**Mutational analysis of a 65-residue minibinder modelled on a DUF2804 domain-containing protein from Pseudomonas**

Target, DUF2804 domain-containing protein: MSDRPLPCQLFQARVNGRALQVASVLGGLSLRPELRGPSRHWQWKVIASGRAGRKRAGIGLYFDPDLPLGRHELVGHPQIRVVYYDTPHGRGTLYHSQHLQSGVLTLLAADARRRCLQGCFEFGISAMGFQVSEGRFDLWPG
Binder, starting design: MKKISLYEVIVTLNGKEYVFTYPSSDPEDEVLEEQFDDLPLYPEFIGMPEDYDEDDVEISVRKIR

Modelled complex:
């Protein structure tokens, strides 16, 4: 598209102090009616996959479309889910935000019409020595 | 602060198994329920197709530590 700027996408995070080497990023507002369950609803999705050191790793953040801007505590938050996945020995381990012991999402922008989705995050399970820090996403920058 | 246990989760879709470890502070029966509720969020992370039919899925959970 010669008369439009290309979108700039940014996803950063450190996993136990090691920078996530991001290979792919997906961000958007989606509805998944084909997924059956007691409720179906729109969700913002921010999904990054890549490597943390020599291991494959991924981070997913999912939150309701009406989540207000600003700072949100992740522990016990009903409208926000966070997932971390890695393959330490070829077998996957999935960490889910229901079991976090710390975490914050600061939502700076989330508007599908204006094409902006921006925020900062951190989270962890200190009992397992697991920490994600310096998280930042800026998808569909304007 | 509750103790974190490790669970083995096996998701079976059309005869294929997808296995992962799931740290959790919940008892096994609640972990199973969580997987049915939340699997649609992350099928691509565990290598499942995104367009699966939930009715074709079986899930088993076993505490391993």
């Amino acid at each position: 598209m010669s008369d439009r700027p290309l979108p700039c996408q940014l996803f950063q995070a450190r996993v136990n102090g090691r920078a996530l080497q991001v290979a792919s990023v997906l961000g958007g507002l989606s509805l998944r009616p084909e997924l059956r369950g007691p409720s179906r609803h729109w969700q913002w999705k921010v999904i990054a996959s890549g490597r943390a050191g020599r291991k494959r790793a991924g981070i997913g953040l999912y939150f309701d479309p009406d989540l207000p801007l600003g700072r949100h505590e992740l522990v016990g938050h009903p409208q926000i889910r966070v997932v971390y996945y890695d393959t330490p020995h070829g077998r996957g381990t999935l960490y889910h935000s229901q079991h976090l012991q710390s975490g914050v999402l600061t939502l700076l922008a989330a508007d599908a019409r204006r094409r902006c989705l921006q925020g900062c995050f951190e989270f962890g399970i200190s009992a397992m020595g697991f920490q994600v820090s310096e998280g930042r996403f800026d998808l569909w920058p304007g | 602060m509750k103790k974190i246990s490790l669970y083995e989760v096996i998701v079976t879709l059309n005869g294929k198994e997808y296995v992962f470890t799931y740290p959790s502070s919940d008892p096994e029966d609640e972990v199973l329920e969580e997987q049915f509720d939340d699997l649609p969020l992350y099928p691509e992370f565990i290598g499942m197709p995104e367009d699966y039919d939930e009715d074709d899925v079986e899930i088993s959970v076993r505490k391993i530590r």

The modelled site on the target was a broad face of β-strands bordered by loops, with one short helical stretch (Ser126 to Met128) at its edge. It offered greasy and aromatic surface (Ile47, Ile59, Val83, Tyr85, Leu94), arginines (Arg32, Arg81, Arg91) and a polar loop containing Gln98 and His99. The starting binder met it with two elements. Its second strand, Phe20 to Ser24, ran along target residues 91 to 96, and its helix, from Glu34 to Ile46, lay across Arg81, Tyr62 and the greasy patch. The structures were models, and the effect of each mutation on binding was likewise estimated by computation, not measured. Each design was compared with the baseline, the best design up to that point.

1. The first design carried p.Asp38Glu, in the binder's helix, and predicted affinity increased. In the starting design, Asp38 formed a salt bridge with target Arg81 and a hydrogen bond to target His96. Glu38 kept both and also packed against Arg81. The longer acidic side chain probably reached the arginine more fully while keeping its charge. This design became the baseline.

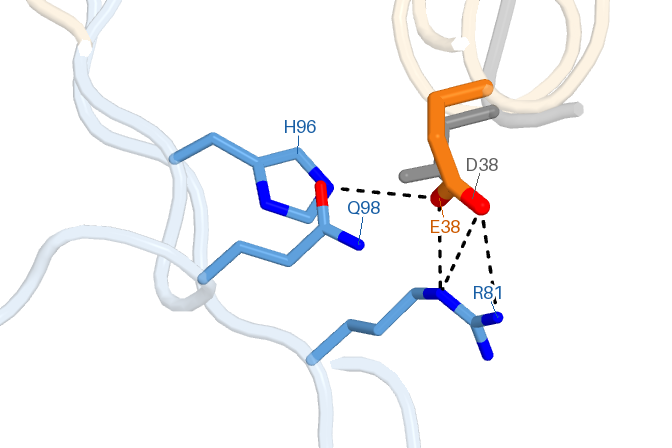
Close-up of p.Asp38Glu with target residues Arg81, His96 and Gln98; the old side chain is gray, the new one orange and the target blue. In every panel, a dashed line is a polar contact in that particular model; only those that persist from model to model count as bonds in the text.

2. The mutation p.Asp26Ser, in the loop after the binder's second strand, gave a higher predicted affinity. Asp26 had packed against target His99, whereas Ser26 made only marginal contact with it. Elsewhere, binder Glu38 gained packing on target Gln98 and binder Tyr42 lost packing on target Val83. These small exchanges do not account for the gain. The design was carried forward as the new baseline.

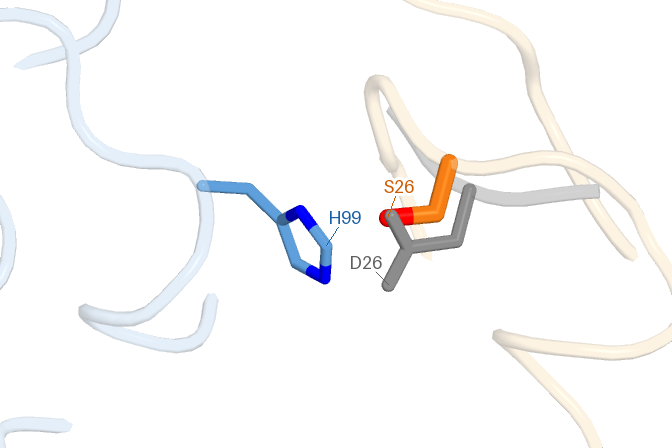
Close-up of p.Asp26Ser beside target His99.

3. With p.Glu34Tyr, at the start of the binder's helix, predicted affinity decreased greatly. Glu34 had packed on target Gln98 and His99 and hydrogen-bonded to His99. Tyr34 turned instead to His96 and Gln98, making hydrogen bonds and packing with both, but lost His99. Glu38 also lost its packing on His96 and Gln98, and a salt bridge between binder Glu54 and target Arg36 disappeared. A likely reason is that the bulky, uncharged tyrosine could not replace the acid beside His99. The baseline was retained.

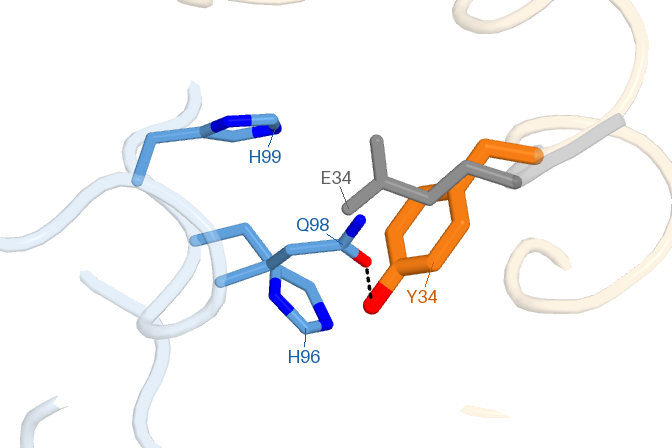
Close-up of p.Glu34Tyr with target residues His96, Gln98 and His99.

4. Predicted affinity was essentially unchanged by p.Asp37Val, also in the helix. Asp37 had no steady contact with the target, and Val37 only grazed target Arg36. Several contacts around the polar loop were lost: the Tyr22 hydrogen bond to His99, Glu34 packing on His99 and Glu38 packing on Gln98. The flat outcome suggests that position 37 lay largely outside the interface. The baseline did not change.

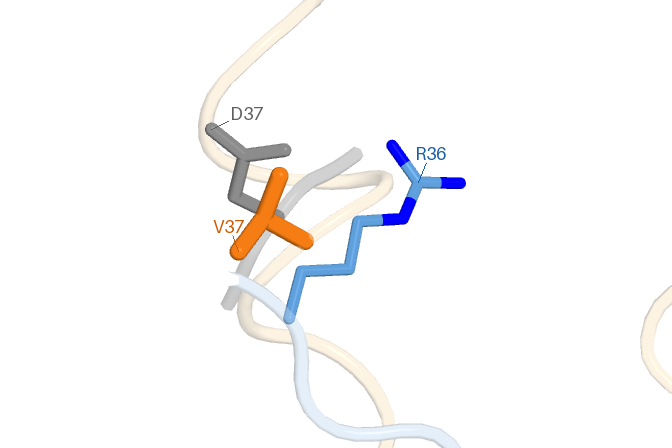
Close-up of p.Asp37Val with target Arg36.

5. The mutation p.Ile46Val, near the end of the helix, left predicted affinity about level with the baseline. Ile46 packed against target Tyr85, and so did Val46, while binder Tyr42 regained packing on target Val83. Valine is slightly smaller than isoleucine but equally greasy and similarly branched, which probably explains why it was tolerated. The baseline stayed in place.

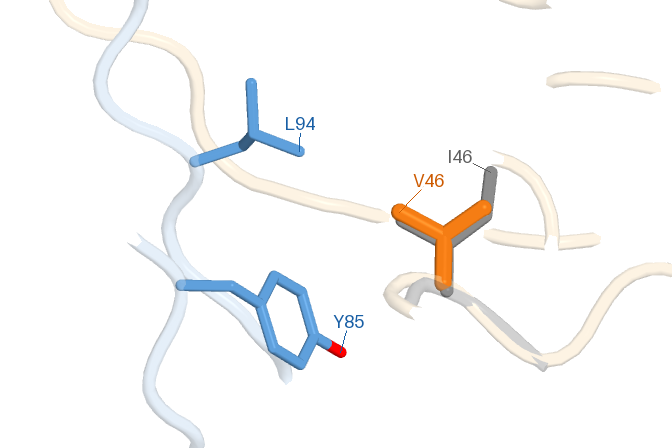
Close-up of p.Ile46Val with target residues Tyr85 and Leu94.

6. No appreciable change in predicted affinity followed p.Ile10Thr, in the binder's first strand. Neither side chain had a steady contact with the target. At a distance, the backbone of binder Lys2 gained a hydrogen bond to target Gln101, while Glu38 packing on Gln98 and the Glu54 salt bridge with Arg36 were lost. The absence of direct contact fits the neutral result. The baseline was kept.

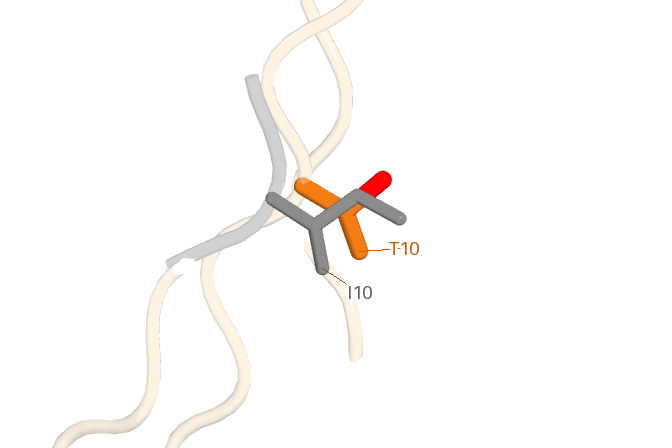
Close-up of p.Ile10Thr, with no target residue close enough to be drawn.

7. The next design combined p.Asn14Asp/p.Glu44Gln, the first in a loop and the second in the helix, and its predicted affinity was higher. Residue 14 touched nothing on the target before or after. Glu44 had formed a salt bridge with target Lys45, whereas Gln44 made only slight contact with target Ile47 and Tyr62. Glu34 and Glu38 also lost packing on His99 and Gln98, respectively, although the Glu34 hydrogen bond to His99 remained. The contacts therefore do not explain the improvement, and the two mutations were not separated. Both were carried into the new baseline.

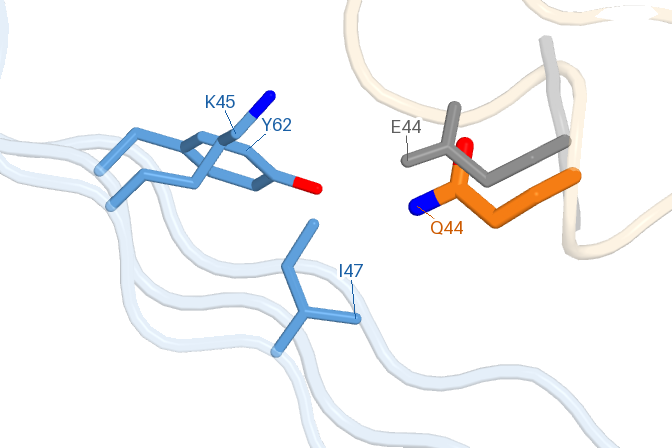
Close-up of p.Glu44Gln with target residues Lys45, Ile47 and Tyr62.

8. For p.Pro40Asp, in the helix, predicted affinity matched that of the baseline. Pro40 had packed on target Glu34. Asp40 packed on target Arg32 and Pro33 instead and formed a salt bridge with Arg32, to which the backbone of binder Asp37 also gained a hydrogen bond. The new charge pairing may have been offset by the cost of drawing both charged groups away from water. The baseline was unaltered.

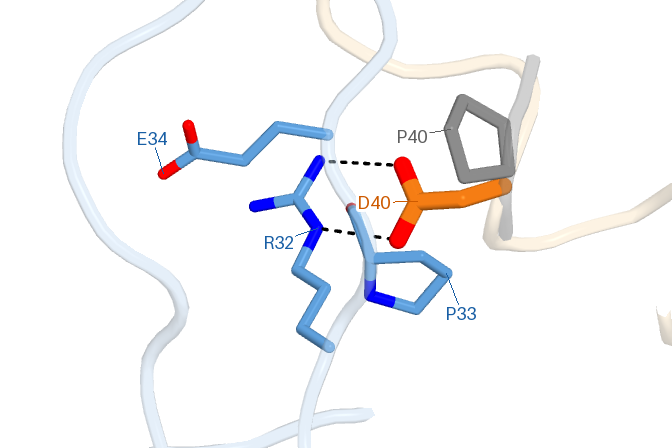
Close-up of p.Pro40Asp with target residues Arg32, Pro33 and Glu34.

9. Predicted affinity was much lower with p.Pro23Gly, in the binder's second strand. Pro23 had packed against target Thr93, Tyr95 and Met128. Gly23 lost all three contacts, although its backbone gained a hydrogen bond to the backbone of target Leu94. Binder Met1 gained packing on target Ala127, and Ile46 lost its packing on Tyr85. Glycine has no side chain with which to fill the space, a plausible cause of the large loss. The baseline remained as before.

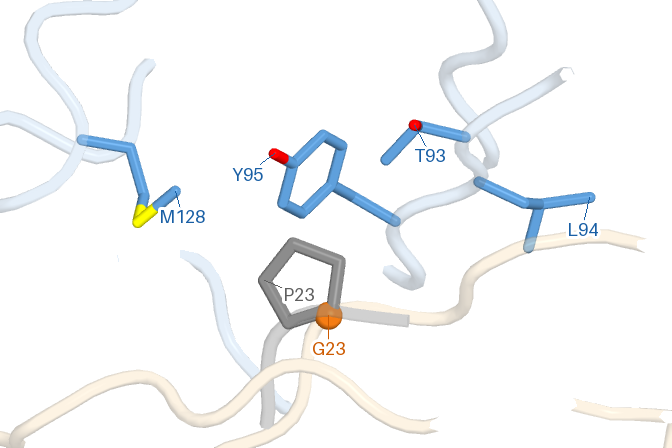
Close-up of p.Pro23Gly with target residues Thr93, Leu94, Tyr95 and Met128.

10. The loop mutation p.Glu54Pro had almost no effect on predicted affinity. In the current baseline, Glu54 only skimmed target Glu34, and Pro54 had no steady contact at all. With so little to lose, a neutral result is unsurprising. The baseline was not replaced.

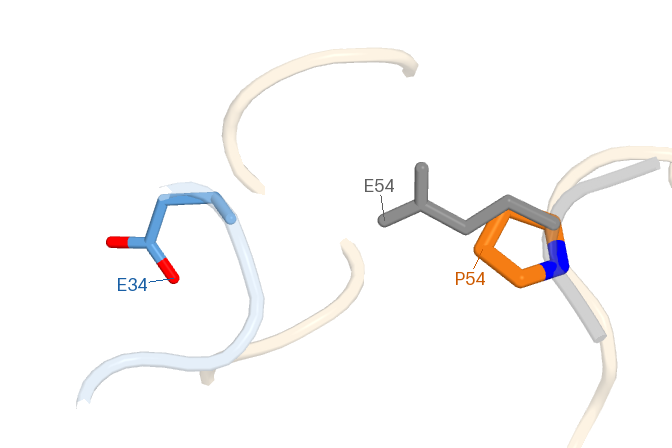
Close-up of p.Glu54Pro with target Glu34.

11. Position 34 was changed again, this time by p.Glu34Asn, and predicted affinity fell sharply. The hydrogen bond from Glu34 to target His99 was replaced by one from Asn34 to target Gln98. Asparagine is polar but shorter and uncharged, so it probably could not stand in for the acid. As with tyrosine, a new polar contact nearby did not compensate for losing His99. The baseline was held.

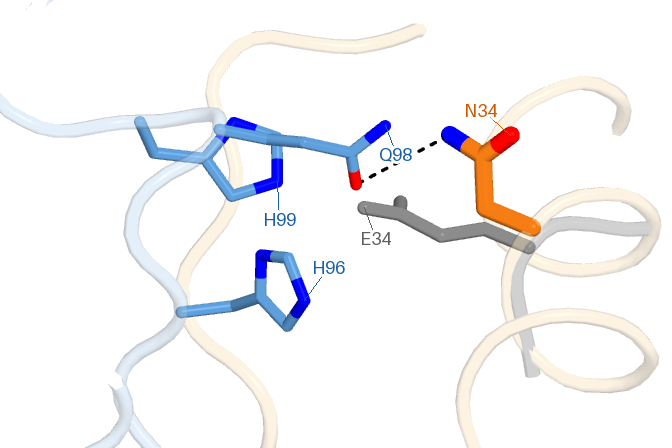
Close-up of p.Glu34Asn with target residues His96, Gln98 and His99.

12. In the second strand, p.Phe20Met lowered predicted affinity. Both Phe20 and Met20 packed on target Leu94, so the main contact survived, while Pro40 lost its packing on target Glu34. The loss may reflect the exchange of a flat aromatic ring for a flexible chain, although the contacts show little difference. The baseline was left as it was.

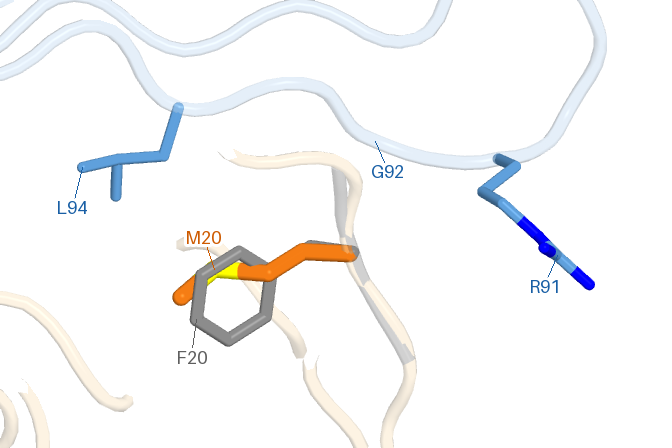
Close-up of p.Phe20Met with target residues Arg91, Gly92 and Leu94.

13. Two mutations were made together in p.Ser25Lys/p.Glu38Ser, and predicted affinity decreased. Ser25, in the loop after the second strand, had hydrogen-bonded to target His99 through both backbone and side chain. Lys25 kept the backbone bond and packed on His99. Ser38 lost the salt bridge with Arg81 and the hydrogen bond to His96, retaining only a faint contact with His96. Leu41 gained packing on Val83, while the backbone hydrogen bond from Phe45 to Tyr85 was lost. The missing acid opposite Arg81 is a likely contributor, but the two effects cannot be separated. The baseline was maintained.

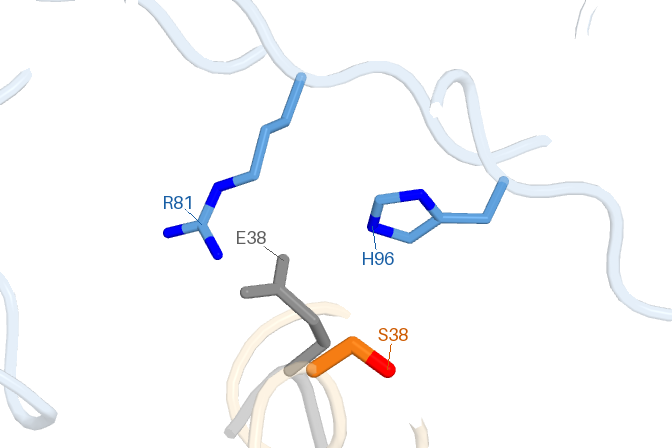
Close-up of p.Glu38Ser with target residues Arg81 and His96.

14. Replacing the same helix isoleucine as before, p.Ile46Leu gave a lower predicted affinity. Leu46 still packed on target Tyr85, and binder Gln44 gained packing on Ile47, but the backbone of Phe45 lost its hydrogen bond to Tyr85. Leucine is as greasy as isoleucine but branches farther from the backbone, so shape may matter here more than greasiness. The baseline was again retained.

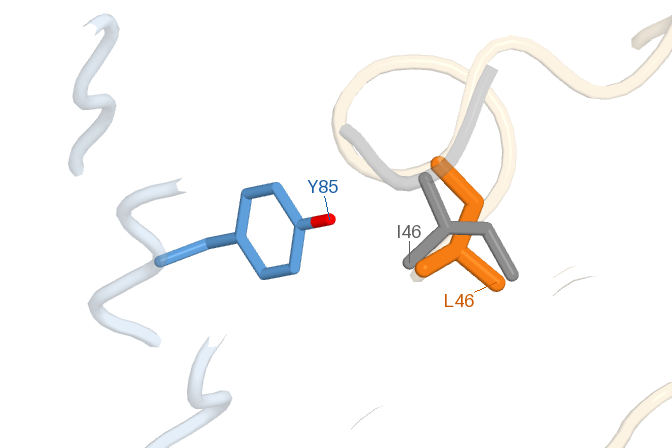
Close-up of p.Ile46Leu with target Tyr85.

15. The pair p.Asp37Val/p.Lys63Arg, in the helix and the third strand, produced no clear shift in predicted affinity. None of the old or new side chains had a steady contact with the target. This agrees with the earlier result for valine at position 37. The baseline stood.

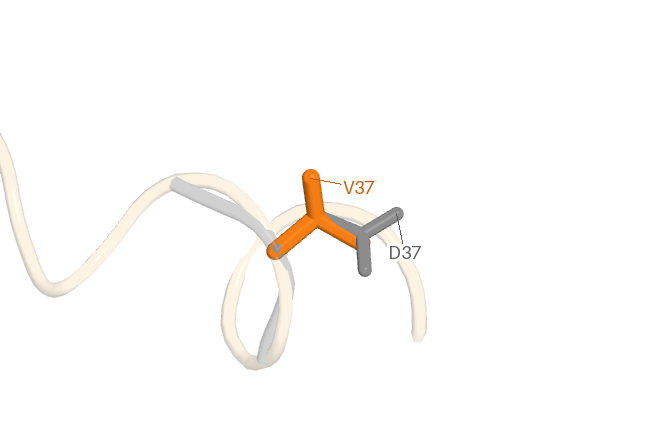
Close-up of p.Asp37Val, with no target residue close enough to be drawn.

16. With p.Ser26Ala, in the loop after the second strand, predicted affinity was much the same. Serine and alanine alike made only marginal contact with target His99. The serine hydroxyl therefore appears dispensable. The baseline was not updated.

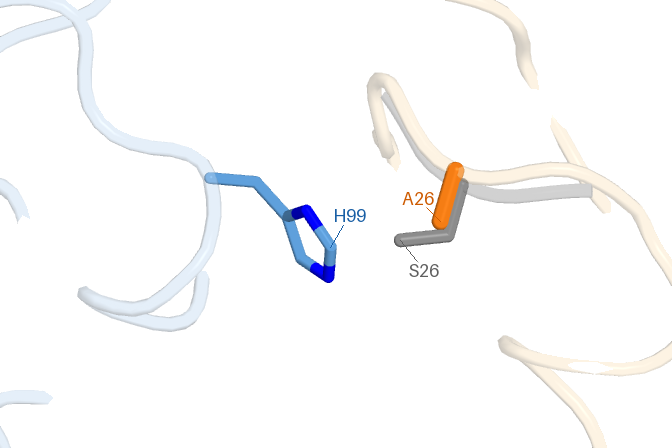
Close-up of p.Ser26Ala with target His99.

17. The double mutation p.Glu34Gly/p.Phe45Gln, at two helix positions, caused a large decrease in predicted affinity. Gly34 lost the hydrogen bond to target His99. Phe45 had packed on target Ile47, Gly58, Ile59, Val83 and Tyr85, with a backbone hydrogen bond to Tyr85, whereas Gln45 packed on Tyr85 alone. A polar chain probably suits this greasy pocket poorly, but the share of each mutation remains unknown. The baseline was preserved.

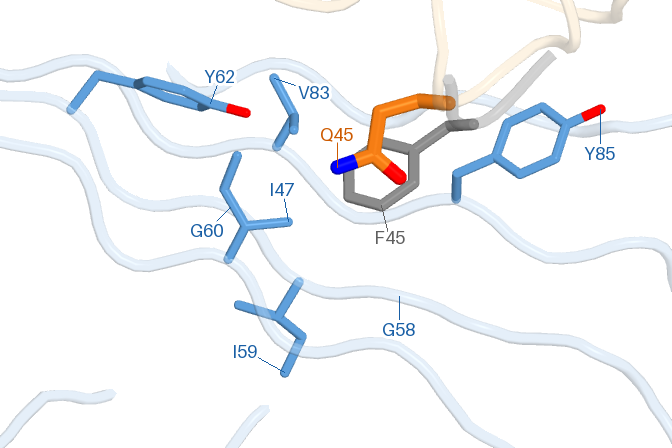
Close-up of p.Phe45Gln with target residues Ile47, Gly58, Ile59, Gly60, Tyr62, Val83 and Tyr85.

18. Predicted affinity was far lower with p.Glu34Pro. Pro34 had no steady contact with the target, so the hydrogen bond to His99 was lost once more. Pro40 lost packing on target Glu34, and Leu41 lost packing on Arg81. Gln44 gained packing on Ile47 and a hydrogen bond to Tyr62, and Glu54 packed on Arg36. These gains did not offset the losses, probably because proline cannot supply the missing acid. The baseline was therefore unchanged.

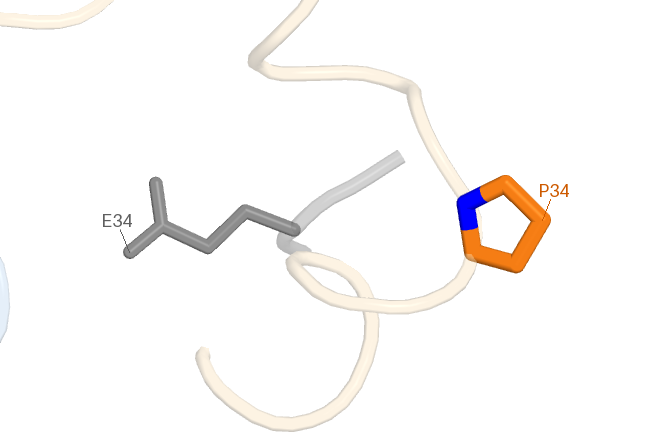
Close-up of p.Glu34Pro, with the old binder laid onto the new pose and no target residue close enough to be drawn.

The best design overall was thus the baseline set by the seventh design, carrying p.Asn14Asp/p.Asp26Ser/p.Asp38Glu/p.Glu44Gln. Its predicted affinity was much higher than that of the starting design, and its interface was modelled with confidence.

Final design: MKKISLYEVIVTLDGKEYVFTYPSSSPEDEVLEEQFDELPLYPQFIGMPEDYDEDDVEISVRKIR

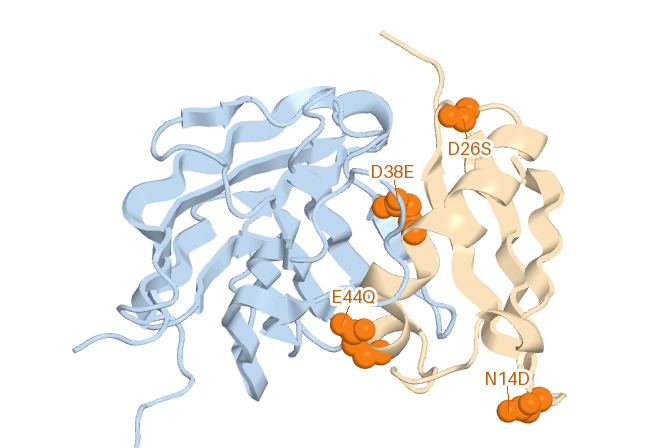
The whole final complex, with the target pale blue, the binder pale orange and the side chains that differ from the start shown as orange spheres.

Taken together, the predictions favor a binder that places an acid at position 34, beside target His99. Tyrosine, asparagine and proline were each far worse there, and glycine was too when paired with p.Phe45Gln. At position 38, facing Arg81 and His96, they favor glutamate over aspartate; serine accompanied a loss, but only together with p.Ser25Lys. Along the second strand, proline at position 23 was strongly preferred to glycine, and phenylalanine at position 20 to methionine. The greasy patch around Ile47, Ile59, Val83 and Tyr85 appears to want a large aromatic side chain at position 45, although glutamine was tried only alongside a change at position 34. Beside Tyr85, isoleucine or valine suited position 46 better than leucine. At position 26, serine was preferred to aspartate, and alanine served equally well. Positions 10, 37, 40 and 54 tolerated the changes tried, so they offer freedom rather than binding strength. The gain from p.Asn14Asp/p.Glu44Gln belongs to the pair and remains unexplained. What to avoid, on these predictions, is removing the acid near His99, emptying the space filled by Pro23, or trading well-packed greasy side chains for poorly fitting ones.